# Side-chain requirements of a minibinder against a bacterial STAS domain

The starting design was a helical minibinder of 93 residues, set against a mostly helical face of a bacterial STAS domain-containing protein.

Target sequence: MKNFDNGYLQIILTRKGGAVSMSWQGKSDDSNPSVSLNPYLEQLVNELKGDELFIEYNTLKYMNSSTVMPIMQFMKNLEAGGIKTMITYDSGSDWQRATFSALQALSCIMNNITVKAI

Starting binder sequence: MEKLAEIFKGLTSFTWFIYAVAKEILEYYLENGSPTEEKVIEALKKLLEELKEEYDNMPPDEQKILNKLAKAAKKGDLEAVKKELKREIEKIQ

A model of the two together, with the target as the first chain:
Amino acid sequence: MKNFDNGYLQIILTRKGGAVSMSWQGKSDDSNPSVSLNPYLEQLVNELKGDELFIEYNTLKYMNSSTVMPIMQFMKNLEAGGIKTMITYDSGSDWQRATFSALQALSCIMNNITVKAI
Amino acid sequence: MEKLAEIFKGLTSFTWFIYAVAKEILEYYLENGSPTEEKVIEALKKLLEELKEEYDNMPPDEQKILNKLAKAAKKGDLEAVKKELKREIEKIQ
Repeated sequence: MKNFDNGYLQIILTRKGGAVSMSWQGKSDDSNPSVSLNPYLEQLVNELKGDELFIEYNTLKYMNSSTVMPIMQFMKNLEAGGIKTMITYDSGSDWQRATFSALQALSCIMNNITVKAI
Repeated sequence: MEKLAEIFKGLTSFTWFIYAVAKEILEYYLENGSPTEEKVIEALKKLLEELKEEYDNMPPDEQKILNKLAKAAKKGDLEAVKKELKREIEKIQ
């Protein structure tokens, strides 16, 4: 599994047994982030089957509204792949709280995705 | 409230974001037939509540759209909700 790094946004993967941690760091401010993120995240879903995934957004400093689209597609693909996923975000950050409380509504209609504040 | 508009930078980006999430919830249900219509309506209502907290800060035309969406969701008219969400998302993009 490969990390993502476009100079501004980093996604760092750490595997420990059957669990994978994914940390989003830096800033996602590309005007069309789906172009690079969708293929990267789609390949990861194929590599994660049989694993448990922990996604940490709390270290992400900024994300534009366009980045929401690849995140939602990733959530749908993880759900379709049966990958048990916990997403965590920083409720002390106004933008993270607004973003991830809304994405929690999407997770509520899924079986394998949980979105939780820390 | 201006913090959220600033964070989403320059558009009715928060409104667009909420509508984009709502559209994905609805499309997920229509594509997969799950979980249930009741759970989908509940999720959509929770999302629209996020916008209702900003209601007094919205322009009148956005207030009218939110009222229409909330009314359609309360009736369980998912096709009306989908049609209105698609229209609003296309306007902003």

Binder helix 2 supplied most of the contacts, with W16, F17, V21, E24, I25 and Y28 lying across target residues that included V68, M72, L106 and I109. Binder helix 1 reached target D94 and W95, and L47 of helix 3 rested on target A102 and A105.

All structures and effects on binding described here were computed, and none was tested experimentally. Each variant was made from, and compared with, the best design so far, termed the current lead. Substitutions always refer to the binder.

## 1. M1H + K39R

Binder M1 had no stable target contact, and K39 of helix 3 only grazed target I109. The variant ranked higher and became the current lead. H1 remained free, whereas R39 hydrogen-bonded to the backbone of target C108. Arginine's longer reach plausibly explained the gain, although its effect was not isolated.

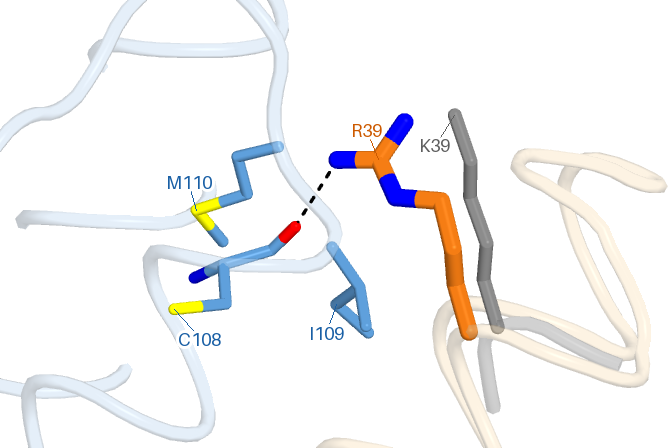
K39R beside target C108, I109 and M110, with the old side chain gray, the new one orange and target residues blue, as in all close-ups. Here and below, any dashes link polar atoms that lie close in one sampled model; the discussion ignores those that don't recur across predictions.

## 2. A20V + I25F

In binder helix 2, A20 lightly touched target M69 and M72, while I25 packed against A105, L106 and I109. The modelled interface deteriorated sharply, and no reliable pose emerged. Both substitutions added bulk, so crowding was a possible cause.

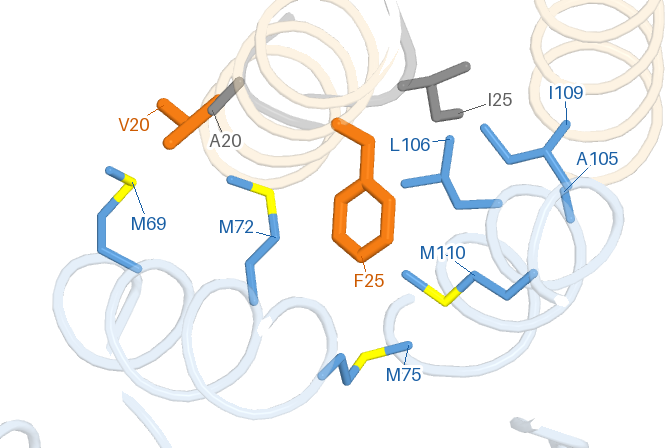
I25F and A20V near target M69, M72, A105, L106 and I109.

## 3. F17V + L47Y

Binder F17 lay against target V68, T99 and A102, and L47 covered A102 and A105. This variant ranked far lower and could not be placed with confidence. Valine may have left a gap, or tyrosine may have been too large for the flat alanine patch.

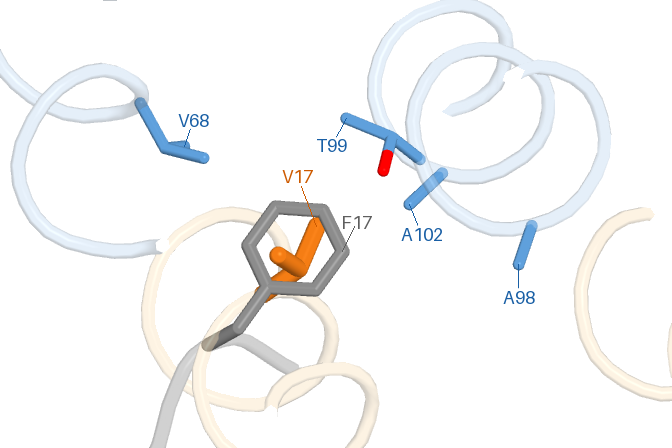
F17V with target V68, A98, T99 and A102.

## 4. F8I + L47V

F8, in a binder loop, contacted target S65, while L47 sat on the two target alanines. The ranking fell steeply, with no dependable binding mode. Both replacements were smaller and β-branched, and either might have fallen short of the target.

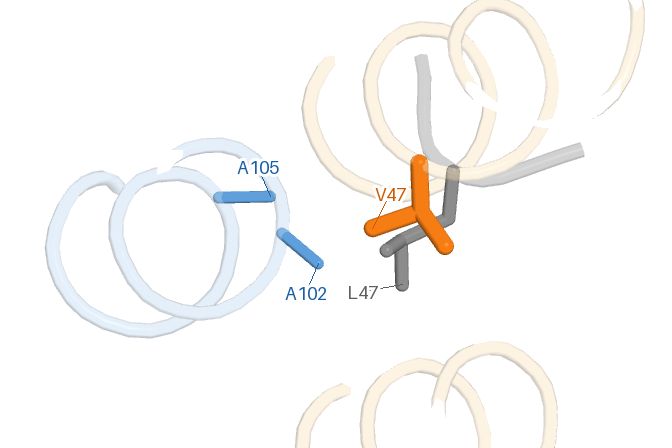
L47V opposite target A102 and A105.

## 5. E24M + E50D

Binder E24 packed on target M72 and formed a salt bridge with K76; E50 skimmed S101. The variant ranked lower. M24 touched M72 and L106 but could not pair with the lysine, and D50 still only skimmed S101. Binder E31 took up a salt bridge with K76, while binder K3 lost its own with target D94. The added hydrophobic contact apparently did not offset these changes in charge pairing.

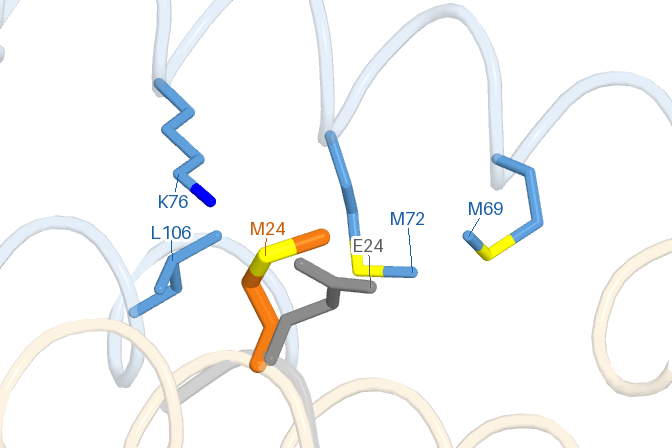
E24M among target M69, M72, K76 and L106.

## 6. Y28L + L47M

Binder Y28 packed against target E79, I109 and M110, and L47 against A102 and A105. The modelled interface deteriorated markedly. L28 kept I109 and M110 but exchanged E79 for K76, M47 retained both alanines, and the binder K3 salt bridge disappeared. These modest shifts did not account for so large a fall.

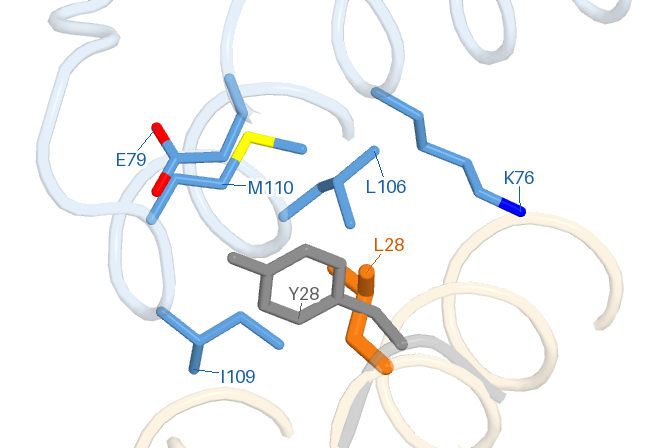
Y28L near target K76, E79, I109 and M110.

## 7. V40I + K46R

In binder helix 3, V40 brushed target I109 and K46 hydrogen-bonded to Q104. Both substitutions were conservative, and the variant ranked far lower. No credible pose was obtained, and the earlier contacts offered no clear explanation.

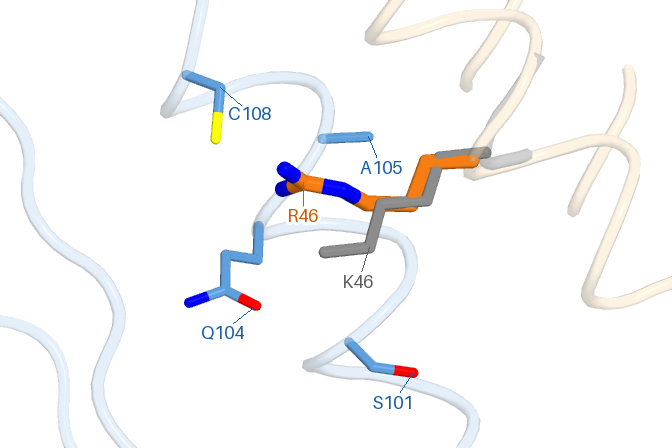
K46R near target S101, Q104, A105 and C108.

## 8. L4I + L47A

Binder L4 of helix 1 rested on target A98, and L47 on A102 and A105. The result was a much lower rank and an uncertain pose. Alanine facing alanines would probably leave a void, although L4I may also have contributed.

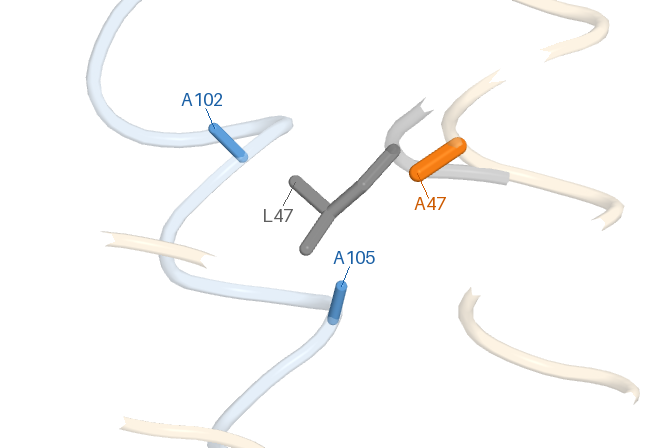
L47A, superposed on the earlier design's pose, opposite target A102 and A105.

## 9. F17L + K23L

Binder F17 contacted target V68, T99 and A102, whereas K23 had no persistent partner on the target. The modelled interface improved, and both substitutions were carried forward. L17 packed on V68, binder V21 gained A102, and L23 stayed off the target. A smaller residue at 17 may have let helix 2 settle more closely, or L23 may have stabilized the binder itself.

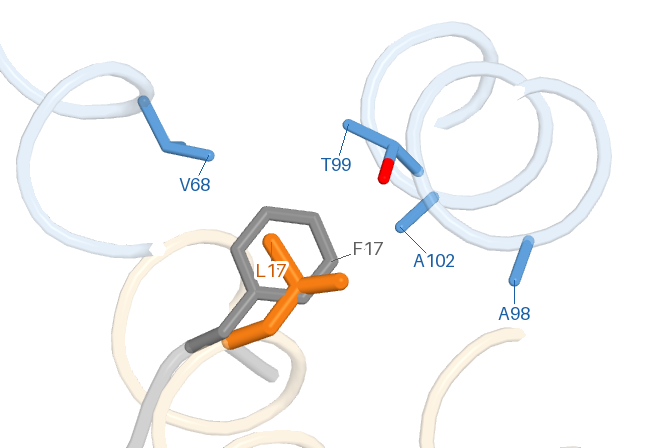
F17L with target V68, A98, T99 and A102.

## 10. Y28M + L44Q

In the current lead, Y28 packed on target I109 and M110, while L44 made no stable target contact. The variant ranked far lower and lacked a trustworthy pose. Losing the ring may have weakened packing, or a polar glutamine may have disturbed the binder's core.

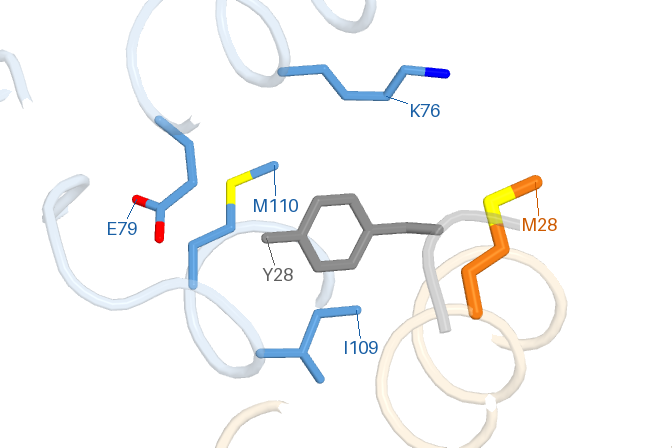
Y28M, superposed on the earlier design's pose, near target K76, E79, I109 and M110.

## 11. F8W + E24W

Binder F8 now touched target A98, and E24 lay against M72, K76 and L106, salt-bridged to the lysine. A large deterioration followed. W8 had no lasting contact, while W24 spread over M69, M72, Q73 and K76 without a salt bridge. Binder W16, I25 and Y28 lost target M69, A105 and M110, respectively, suggesting that the added bulk displaced helix 2.

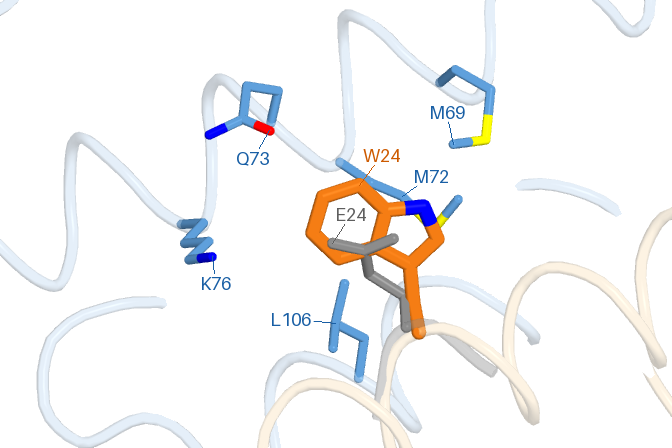
E24W among target M69, M72, Q73, K76 and L106.

## 12. I25N + R39T

Binder I25 occupied the patch formed by target A105, L106 and I109, and R39 bonded to the C108 backbone. The variant fell far below the current lead, with no convincing pose. Asparagine would put a polar amide against a nonpolar surface, and threonine was probably too short to keep the hydrogen bond.

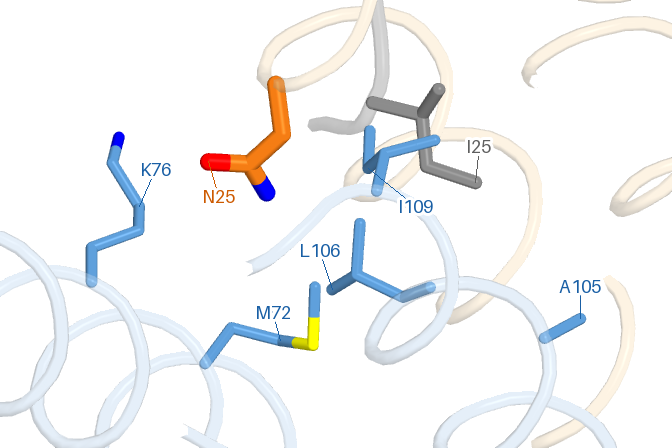
I25N facing target A105, L106 and I109.

## 13. E24S + I25V

Binder E24 paired with target K76, and its neighbor I25 packed on A105, L106 and I109. Shortening both gave a far lower rank and no reliable placement. The loss of charge, the loss of nonpolar reach, or both could have been responsible.

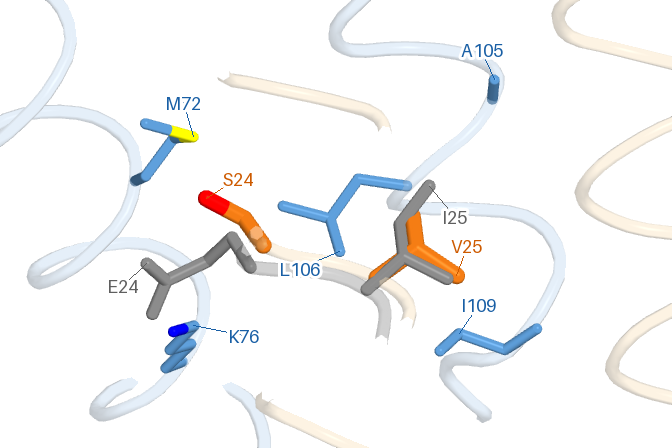
I25V and E24S with target M72, K76, A105, L106 and I109.

## 14. T36P + E50L

T36, in a binder loop, had no stable target contact, and E50 only grazed target S101. This pair ranked higher and became the current lead. L50 packed against S101 and A102, while P36 stayed clear of the target. Leucine probably extended the nonpolar cover provided by binder L47, though proline may also have stiffened the loop.

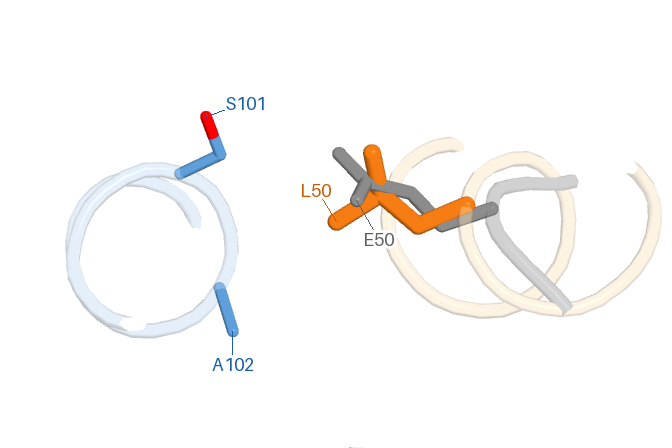
E50L opposite target S101 and A102.

## 15. Y28A + K46R

Binder Y28 lay on target K76, I109 and M110, and K46 made only glancing contact with C108. The modelled interface deteriorated. A28 scarcely reached I109, while R46 hydrogen-bonded to Q104. Lost aromatic packing plausibly outweighed that bond, although K46R had also been present in variant 7 and could itself have been unfavorable.

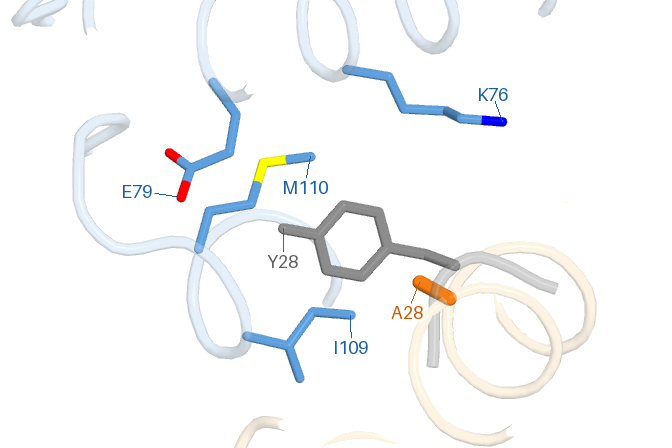
Y28A near target K76, E79, I109 and M110.

## 16. E24K + L47K

Binder E24 packed on target M72 and K76, forming a salt bridge with the latter, while L47 covered A102 and A105. With lysine at both positions, the design ranked far lower and its pose was unresolved. K24 would be expected to repel K76, and K47 would bring a charge onto a nonpolar patch.

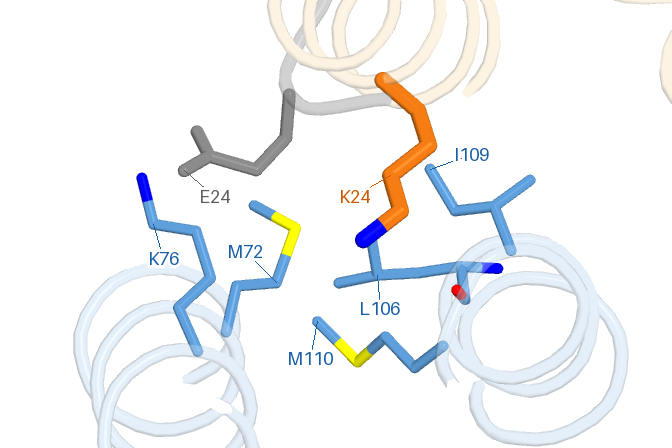
E24K, superposed on the earlier design's pose, near target M72, K76 and L106.

## 17. I25M + L85V

Binder I25 contacted target A105, L106 and I109; L85 of helix 5 had no persistent target contact. The modelled interface improved, making this the current lead. M25 kept the same partners and V85 remained off the target, while binder R39 gained packing on I109 and a hydrogen bond to N111. Long, flexible methionine may have fitted where rigid phenylalanine, polar asparagine and short valine had not, though L85V was not tested separately.

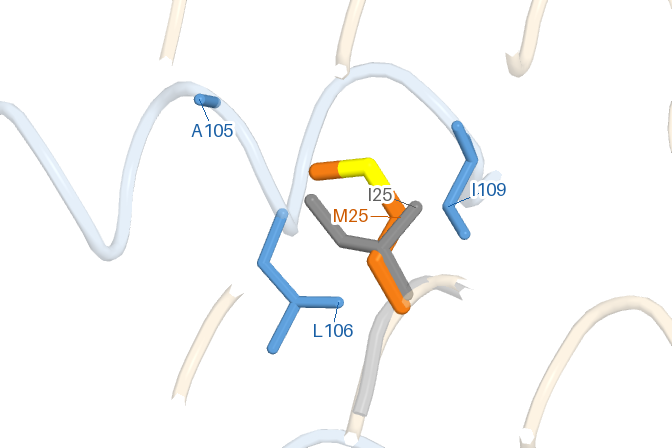
I25M against target A105, L106 and I109.

## 18. L17Y + P35Y

Binder L17 packed on target V68 and T99, and the loop residue P35 on I109. The variant ranked far lower, without a well-defined pose. Since phenylalanine had been accommodated at 17, tyrosine's hydroxyl or the loss of proline's loop constraint seemed likelier causes than the ring itself.

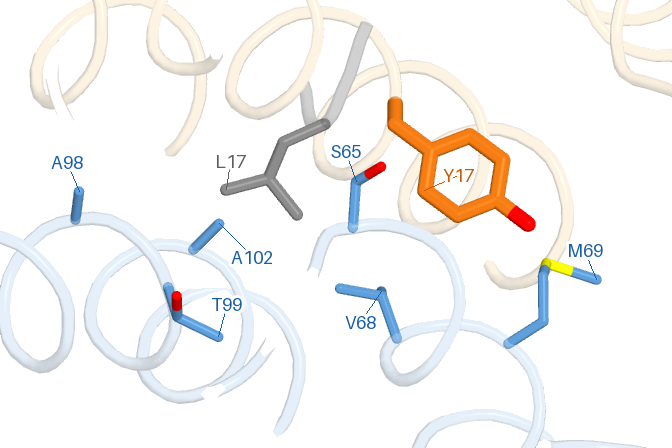
L17Y near target V68, A98, T99 and A102.

## The final design and what the target favors

Variant 17 was the best overall, combining M1H + F17L + K23L + I25M + T36P + K39R + E50L + L85V. It ranked far higher than the starting design, and its interface was predicted with confidence.

Final binder sequence: HEKLAEIFKGLTSFTWLIYAVALEMLEYYLENGSPPEERVIEALKKLLELLKEEYDNMPPDEQKILNKLAKAAKKGDLEAVKKEVKREIEKIQ

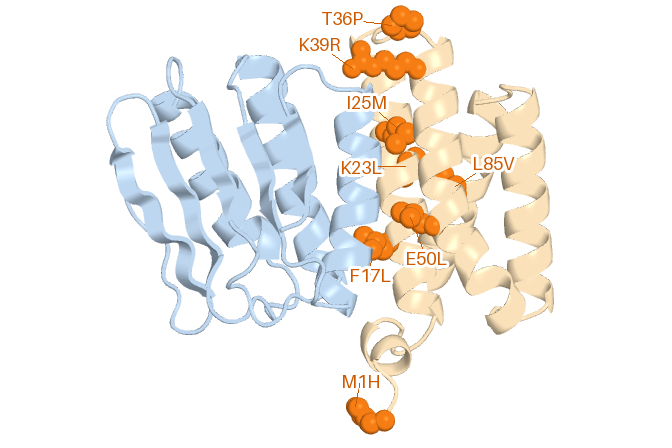
The final complex, with the target pale blue, the binder pale orange and side chains that differ from the start as orange spheres.

Because substitutions came in pairs, preferences at single positions remained inferences. The predictions favored a closely fitted nonpolar center on the binder: leucine at 17 against target V68 and T99, valine at 21 against M72 and A102, methionine at 25 against A105, L106 and I109, and leucines at 47 and 50 over S101, A102 and A105. Binder W16 and P35 flanked this center.

At the rim, the models favored binder glutamate at 24 to pair with target K76, tyrosine at 28 to cover I109 and M110, and arginine at 39 to reach N111 and the backbone of C108 and M110. Every variant that replaced E24, Y28 or L47 ranked lower. The predictions thus argued against losing the acid facing K76, removing the ring at 28, or putting polar, undersized or bulky aromatic side chains at 25 and 47.